# Mutating a minibinder against ribosomal protein uL23

A proline on a strand of the target, flanked by an arginine and a histidine, marks a site that mixes hydrophobic side chains, charged groups and accessible backbone. The target is large ribosomal subunit protein uL23 from Francisellaceae, and the binder is a helical protein of 94 residues.

Target sequence: MSSQEKILKTVVRPHVSDKTYGLSEANSTVVFEVARFANKYDVKDAIEQLFEVKVESVNILNVKGKARRFGRIEGRTKAWKKAYVKLVEGHDINFVGAE

Starting binder: SEELRRLLLRIYRKILIIARRFARLSPEERGRLRRMERISIRYLREIENANEIKIQRYRLMADMFIQFRRIVARRLRRAGIGEGAEEIVEENFQ

Structure prediction before any mutation:
């Protein structure tokens, strides 16, 4: 996988909720769903290149799938990887002053 | 890229409606919406020449704004503005 291709595929979508909305305001932390192949260094690199910001740290949480039943068939919701991305002071992804 | 342009235009229009109509939003929330508006206009002008990195940036930003509007709609509903305001938000965030 090329370096550019990896950057484009590492960050899947932002994860915005009532809880994570406050994290962005309080301490410059933005939350994303990231690809399962991505480690914290992949996420840092991708975010820095995508948004032209400096990342202080990344914390990965693997959100487990939950067992569910459909009739007699057992299944699971899909597991996904959550990344808490803390930006260096003075940097912001909500794009204030980006231009 | 035409689909992304249309999405950004819809987001821009919805930002204007939300910013003007909702006293319950904090000054910070209103400021964030106004900044997103300015950024969306810039991206619409730049999208013709955007490389793949910029296109992905724009896509992630649009998704972030879509998710943010759901929070705004929920807050307005809880403030008792829900039926009229919720309908305006939903109609313009399609």
């Amino acid at each position: 996988m090329s370096s550019q291709e990896k950057i484009l595929k590492t960050v899947v979508r932002p994860h915005v909720s009532d809880k994570t909305y406050g994290l962005s305001e309080a301490n410059s932390t933005v939350v994303f769903e990231v690809a399962r192949f991505a480690n914290k260094y992949d996420v840092k690199d991708a975010i820095e290149q995508l948004f032209e910001v400096k990342v202080e740290s990344v914390n990965i949480l693997n959100v487990k799938g939950k067992a569910r039943r459909f009739g007699r068939i057992e299944g699971r919701t899909k597991a996904w990887k959550k990344a808490y991305v803390k930006l260096v002071e003075g940097h912001d992804i909500n794009f204030v002053g980006a231009e | 890229s035409e689909e992304l342009r249309r999405l950004l235009l819809r987001i821009y229009r919805k930002i204007l409606i939300i910013a003007r109509r909702f006293a319950r939003l904090s000054p910070e929330e209103r400021g964030r919406l106004r900044r997103m508006e300015r950024i969306s206009i810039r991206y619409l002008r730049e999208i013709e020449n955007a490389n793949e990195i910029k296109i992905q940036r724009y896509r992630l930003m649009a998704d972030m704004f879509i998710q943010f509007r759901r929070i705004v709609a929920r807050r307005l509903r809880r403030a008792g503005i829900g039926e009229g305001a919720e309908e305006i938000v939903e109609e313009n965030f399609q």

All structures and binding changes here come from computation, and none is confirmed by measurement. Every mutation is in the binder, and each variant is compared with its parent, the best design up to that point.

## Arg57→Lys

Q: In the model, does Arg57→Lys tighten or loosen the complex?

A: Neither; the modelled complex holds about as well, and the parent stays. On binder helix 3, Arg57 hydrogen-bonds to the backbone of target Leu50, rests against Phe51 and forms a salt bridge with Glu52. Lysine keeps only the Phe51 contact, suggesting that the polar links are dispensable.

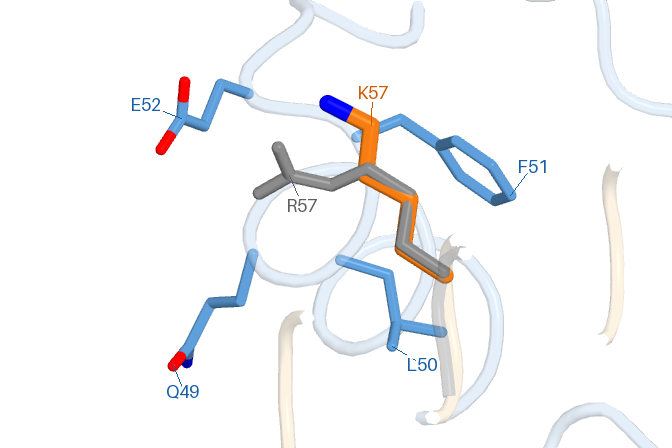
Arg57→Lys, with the old side chain gray, the new one orange, and target Leu50, Phe51 and Glu52 blue. The close-ups each come from a single predicted structure, whose polar contacts are dashed; the text goes by what most predictions agree on, which may be fewer bonds.

## Met61→Glu/Asp63→Glu

Q: Is Met61→Glu/Asp63→Glu expected to increase affinity?

A: No; a large decrease is expected, and the pair is dropped. In the parent, Met61 lies against target Phe95, while Asp63 pairs with target Arg13 and touches Pro14. The variant cannot be placed reliably. A charge beside an aromatic ring may be costly, though the longer acid at position 63 could also contribute.

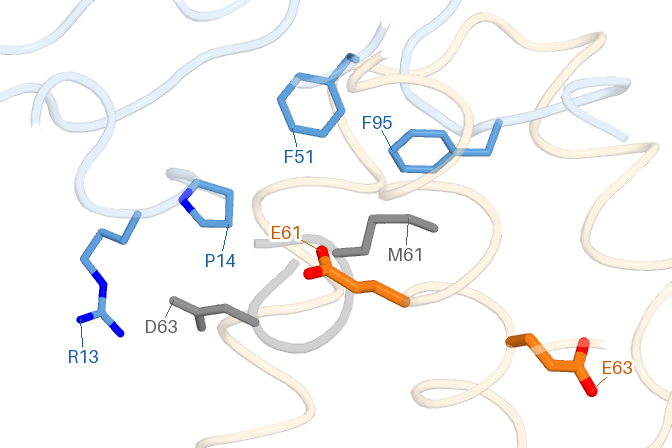
Met61→Glu/Asp63→Glu overlaid on the parent's pose, with target Arg13, Pro14, Phe51 and Phe95.

## Ile53→Arg/Leu60→Glu

Q: What does Ile53→Arg/Leu60→Glu do to affinity?

A: It lowers predicted affinity sharply, so the parent stays. Binder Ile53 normally meets target Ile7, Leu8 and Leu50, and binder Leu60 covers target Val11, Arg13 and Phe51. No dependable arrangement emerges for the variant, plausibly because charged groups would have to shed water against a largely hydrophobic surface.

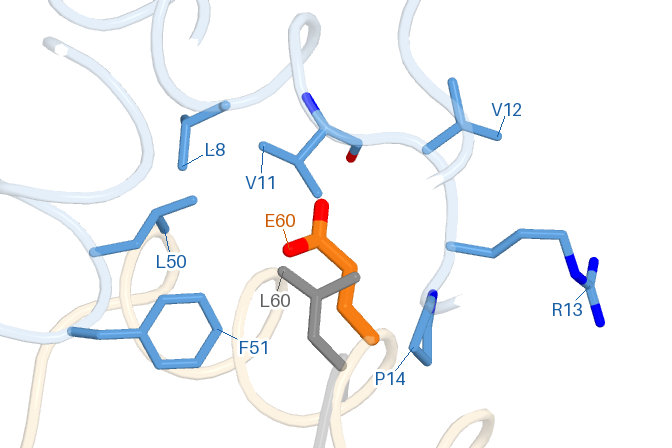
Leu60→Glu overlaid on the parent's pose, with target Val11, Arg13 and Phe51.

## Arg35→Val/Arg75→Lys

Q: How does binding fare with Arg35→Val/Arg75→Lys?

A: Predicted binding is essentially unchanged, and neither mutation is kept. On binder helix 2, position 35 trades target Val96 for Phe95. On helix 3, lysine gives up the arginine's contact with target Tyr21. Neither arginine appears essential.

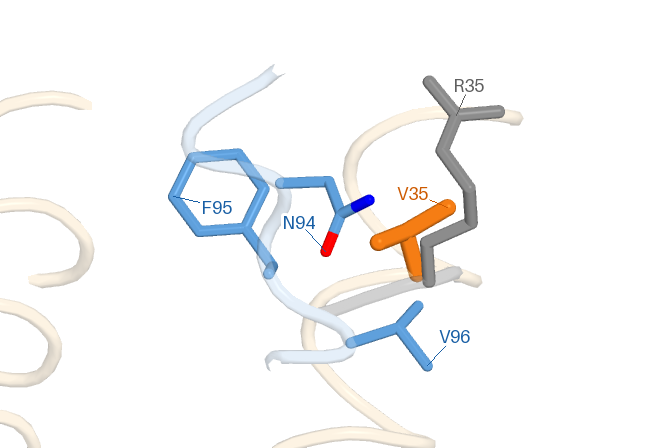
Arg35→Val beside target Asn94, Phe95 and Val96.

## Arg57→Phe/Ile71→Val

Q: In which direction does Arg57→Phe/Ile71→Val push binding?

A: Steeply downward in the prediction, and the pair is discarded. Phenylalanine cannot reproduce the arginine's polar links to target Leu50 and Glu52, and valine shortens a side chain that meets target Val16, Ser17 and Asp18. Since lysine at 57 loses those links harmlessly, ring shape, lost charge or the smaller residue 71 may be responsible. The variant's placement is too uncertain to tell.

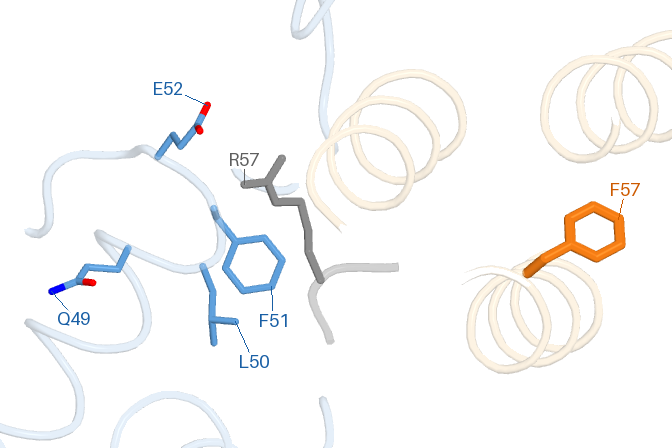
Arg57→Phe overlaid on the parent's pose, with target Leu50, Phe51 and Glu52.

## Arg32→Val/Arg74→Met

Q: Does Arg32→Val/Arg74→Met tighten or loosen the modelled complex?

A: Neither to any clear degree, so the parent remains. Valine preserves position 32's contact with target Tyr21, while methionine loses the salt bridge to target Asp18. Binder Arg35 and Met36 pick up target Phe95, which may offset that loss.

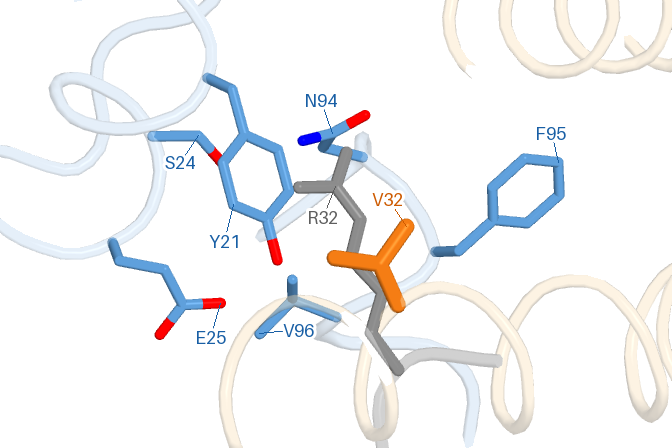
Arg32→Val with target Tyr21, Glu25 and Phe95.

## Arg42→Ile/Arg57→Lys

Q: Should Arg42→Ile/Arg57→Lys be expected to raise affinity?

A: No; little change is expected, and the pair is set aside. Isoleucine loses the salt bridge to target Glu99, and lysine again retains only target Phe51. These charge pairs seem to add little, as is common where water competes for them.

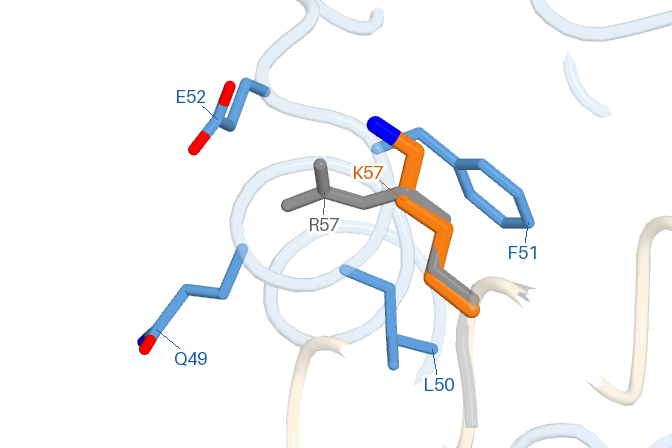
Arg57→Lys beside target Leu50, Phe51 and Glu52.

## Ile55→Leu

Q: What effect does Ile55→Leu have on affinity?

A: It raises predicted affinity, and this variant becomes the parent. Neither side chain at this helix 3 position touches the target consistently. Nearby, binder Arg59 gains a hydrogen bond to the backbone of target Val12, while binder Ile71 loses target Asp18. Leucine favors helices more than isoleucine does, so the benefit may be indirect.

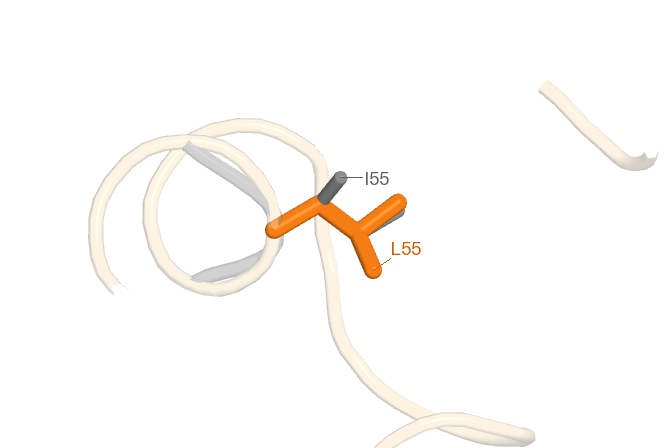
Ile55→Leu, with no target residue close enough to draw.

## Glu28→Gln/Arg42→Leu

Q: What is the binding outcome of Glu28→Gln/Arg42→Leu?

A: Predicted binding is impaired, and the parent stays. Binder loop residue 28 loses a glancing contact with target Glu25, and position 42 exchanges its salt bridge to target Glu99 for contact with Ala98. That bridge is lost without penalty in the Ile42 variant, so the contacts leave this decline unexplained.

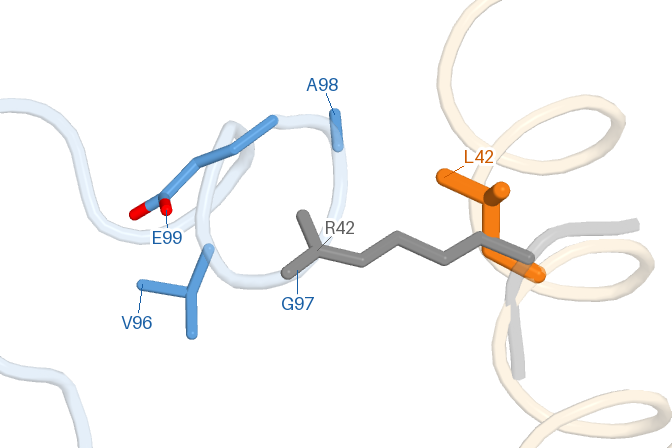
Arg42→Leu near target Ala98 and Glu99.

## Leu60→Phe/Met61→Val

Q: Which way does Leu60→Phe/Met61→Val move binding?

A: Nowhere much; predicted binding stays put, as does the parent. Phenylalanine keeps the leucine's partners and adds target Val12, Pro14 and Leu50. Valine, however, only grazes target Phe51, whereas methionine lies against both Phe51 and Ile93. Binder Ile53 and Gln56 also lose links to target Leu8, so gains and losses may cancel.

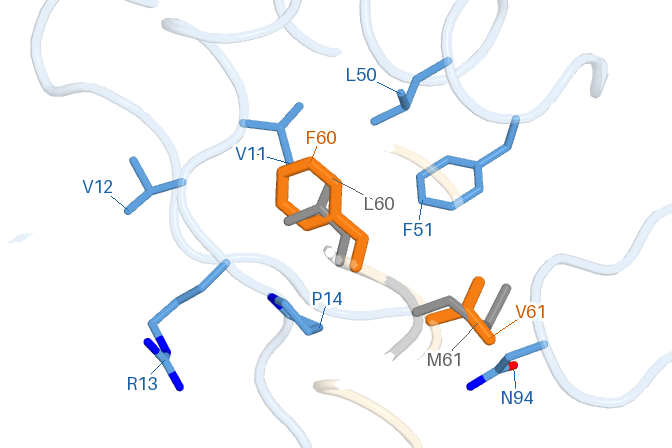
Leu60→Phe/Met61→Val with target Val11, Pro14, Leu50 and Phe51.

## Arg59→Ile/Gln67→Met

Q: In the model, is the complex tighter or looser with Arg59→Ile/Gln67→Met?

A: The modelled complex is tighter, and both mutations pass into the new parent. Isoleucine gives up the hydrogen bond to target Val12. Methionine replaces the glutamine's bonds to the backbone of target Pro14 and Val16 with packing against both, and binder Glu29 gains a hydrogen bond to target Tyr21. Nonpolar contact may compensate for the lost bonds, but neither mutation can be credited alone.

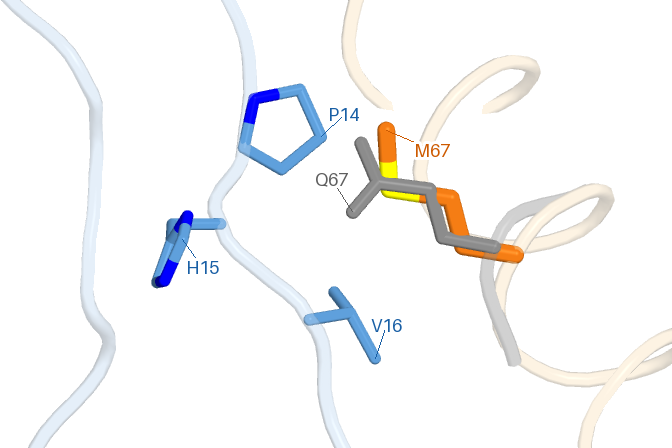
Gln67→Met beside target Pro14, His15 and Val16.

## Met61→Arg/Met67→Gln

Q: Is higher affinity expected from Met61→Arg/Met67→Gln?

A: No; a large drop is expected, and the parent is retained. Arginine keeps target Phe51 but loses Asn94, while glutamine recovers its backbone bonds. The hydrogen bond from binder Glu29 to target Tyr21 disappears. Earlier parents accommodate Gln67, so charge at position 61 is the likelier problem, consistent with the Glu61 variant.

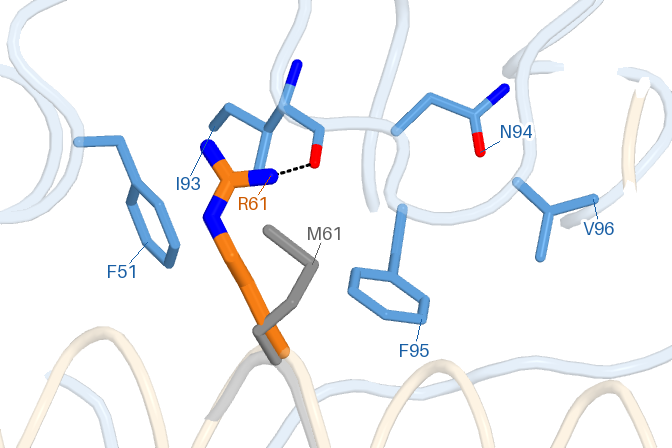
Met61→Arg among target Phe51, Ile93, Asn94 and Phe95.

## Glu29→Phe/Met67→Gln

Q: What does Glu29→Phe/Met67→Gln do to affinity?

A: It raises predicted affinity, and both mutations carry forward. In the binder's loop, phenylalanine lies against target Tyr21 in place of a hydrogen bond. Glutamine again bonds to the backbone of target Pro14 and Val16. Binder Asp63 regains its salt bridge with target Arg13, and binder Met36 meets target Phe95. Pairing two aromatic rings plausibly helps, although Phe29 is not tested alone.

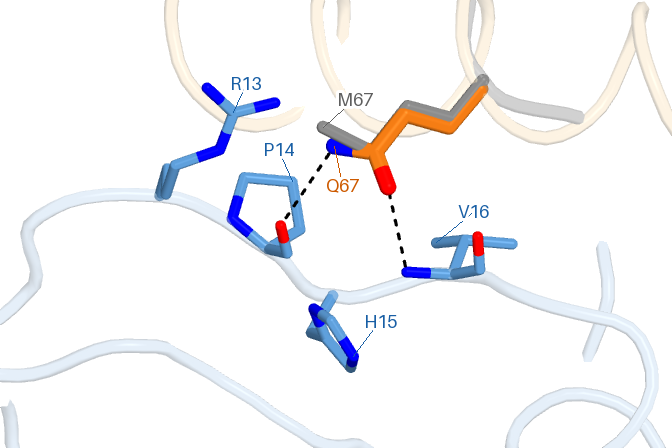
Met67→Gln with target Arg13, Pro14 and Val16.

## Leu7→Arg/Glu91→Ala

Q: How does binding respond to Leu7→Arg/Glu91→Ala?

A: It is predicted to be about the same, so neither mutation is adopted. These positions, on binder helices 1 and 4, make no lasting contact with the target before or after. Binder Ile71 gains target Tyr21 without evident benefit.

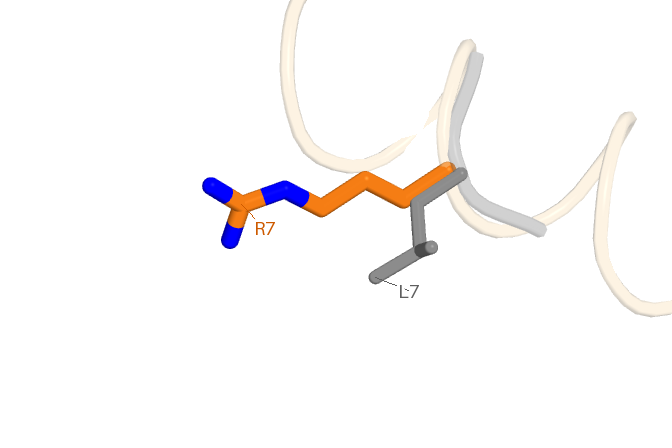
Leu7→Arg, with no target residue near enough to show.

## Met36→Phe/Glu52→Tyr

Q: Does Met36→Phe/Glu52→Tyr push binding up or down?

A: Neither; the prediction stays roughly level, and the parent stands. Position 36 shifts from target Phe95 to Asn94, while tyrosine, like the glutamate before it, only brushes target Gln4 and Leu8. Binder Arg32 gains polar links to target Ser24 and Asp92, perhaps balanced by binder Phe65 and Phe68 losing target Phe95.

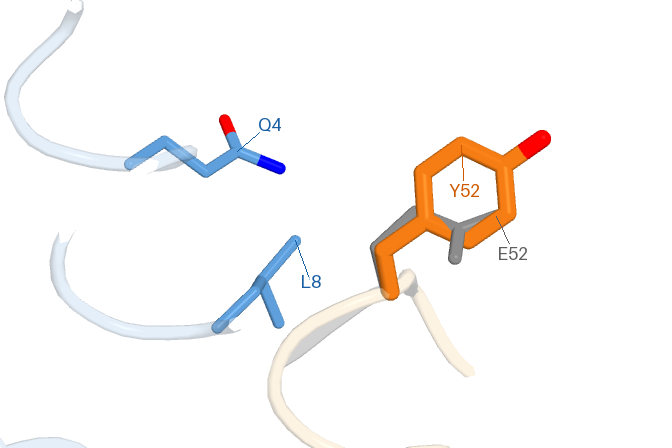
Binder Glu52→Tyr near target Gln4 and Leu8.

## Met36→Ile/Gln67→Arg

Q: Does Met36→Ile/Gln67→Arg tighten or loosen the computed complex?

A: It loosens the computed complex and is not kept. Isoleucine loses target Phe95. Arginine still touches target Val16 but makes neither backbone hydrogen bond, and the bridge from binder Asp63 to target Arg13 goes too. A long, positive side chain may fit poorly here, though either mutation could contribute.

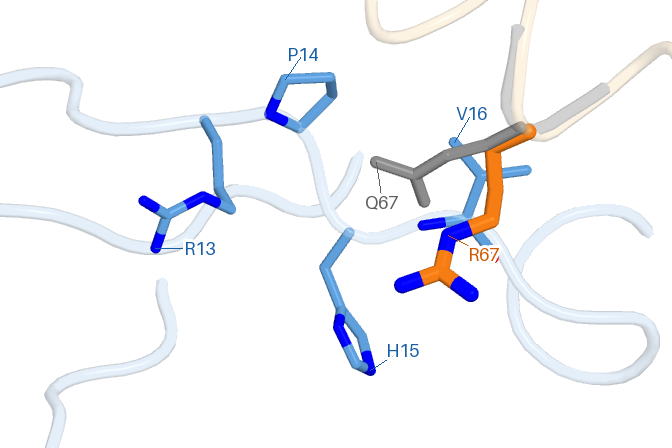
Gln67→Arg beside target Arg13, Pro14 and Val16.

## Arg35→His/Gln67→Val

Q: Is Arg35→His/Gln67→Val expected to increase affinity?

A: No; a decrease is expected, and the parent stays. Histidine keeps touching target Phe95 and bonds to its backbone, but loses a salt bridge to target Asp92. Valine retains only target Val16, and binder Asp63 again parts from target Arg13. Glutamine and methionine at 67 both reach target Pro14, whereas valine and arginine do not, which suggests that this contact matters.

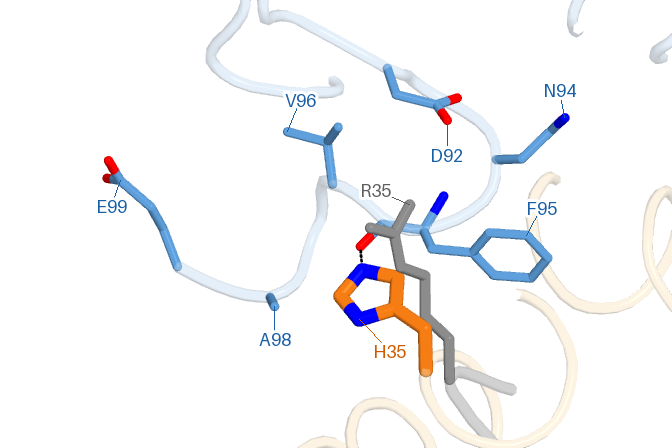
Arg35→His with target Asp92, Asn94 and Phe95.

## Met36→Val

Q: What happens to affinity with Met36→Val?

A: Predicted affinity is left about the same, and methionine stays. Valine maintains the contact with target Phe95, so a smaller hydrophobic side chain seems sufficient here.

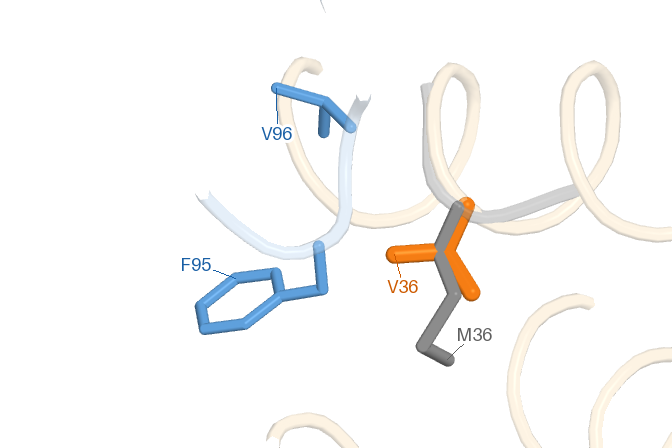
Met36→Val beside target Phe95 and Val96.

## Arg32→Asn

Q: What is the outcome of Arg32→Asn for binding?

A: Predicted binding is essentially unchanged, and the parent is kept. Arginine forms a salt bridge with target Glu25 and leans on Phe95. Asparagine loses the bridge but still touches Phe95 and bonds to its backbone, apparently an even exchange.

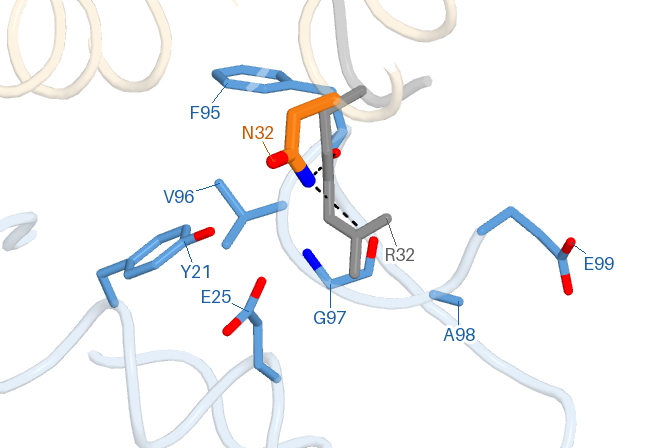
Arg32→Asn with target Tyr21, Glu25 and Phe95.

## The overall best design and what the target wants

The best design carries Glu29→Phe/Ile55→Leu/Arg59→Ile. It is predicted to bind far better than the start, with a confidently modelled interface.

Final binder: SEELRRLLLRIYRKILIIARRFARLSPEFRGRLRRMERISIRYLREIENANEIKLQRYILMADMFIQFRRIVARRLRRAGIGEGAEEIVEENFQ

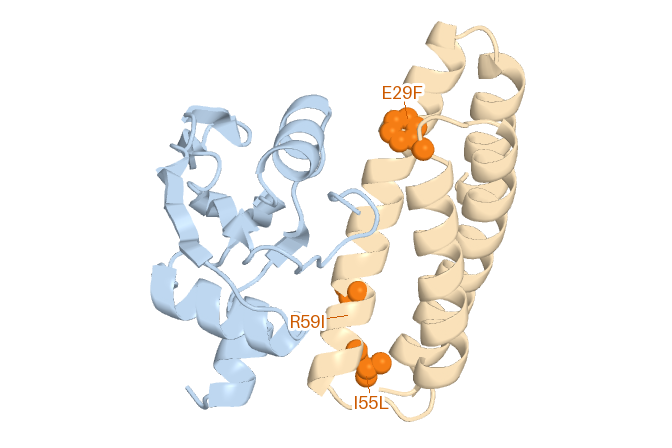
The whole final complex, with the target pale blue, the binder pale orange and side chains that differ from the start as orange spheres.

The predictions favor a hydrophobic face on binder helix 3. Its Ile53, Leu60 and Met61 cover target Ile7, Leu8, Val11, Leu50 and Phe51, while binder Met64, Phe65 and Phe68 join Met36 from helix 2 around target Phe95. Binder Phe29 adds an aromatic partner for target Tyr21. Away from direct contact, leucine is favored at 55, the only retained mutation tested alone.

At binder position 67, the predictions favor a side chain that reaches both target Pro14 and Val16, through glutamine's hydrogen bonds or methionine's packing. Binder Asp63 complements target Arg13, and binder position 57 accepts arginine or lysine. Salt bridges from binder positions 32, 42 and 74 appear replaceable.

The changes to avoid, all inferred from paired mutations, are charges at binder positions 53, 60 and 61, arginine or valine at 67, and the combinations Arg57→Phe/Ile71→Val and Glu28→Gln/Arg42→Leu.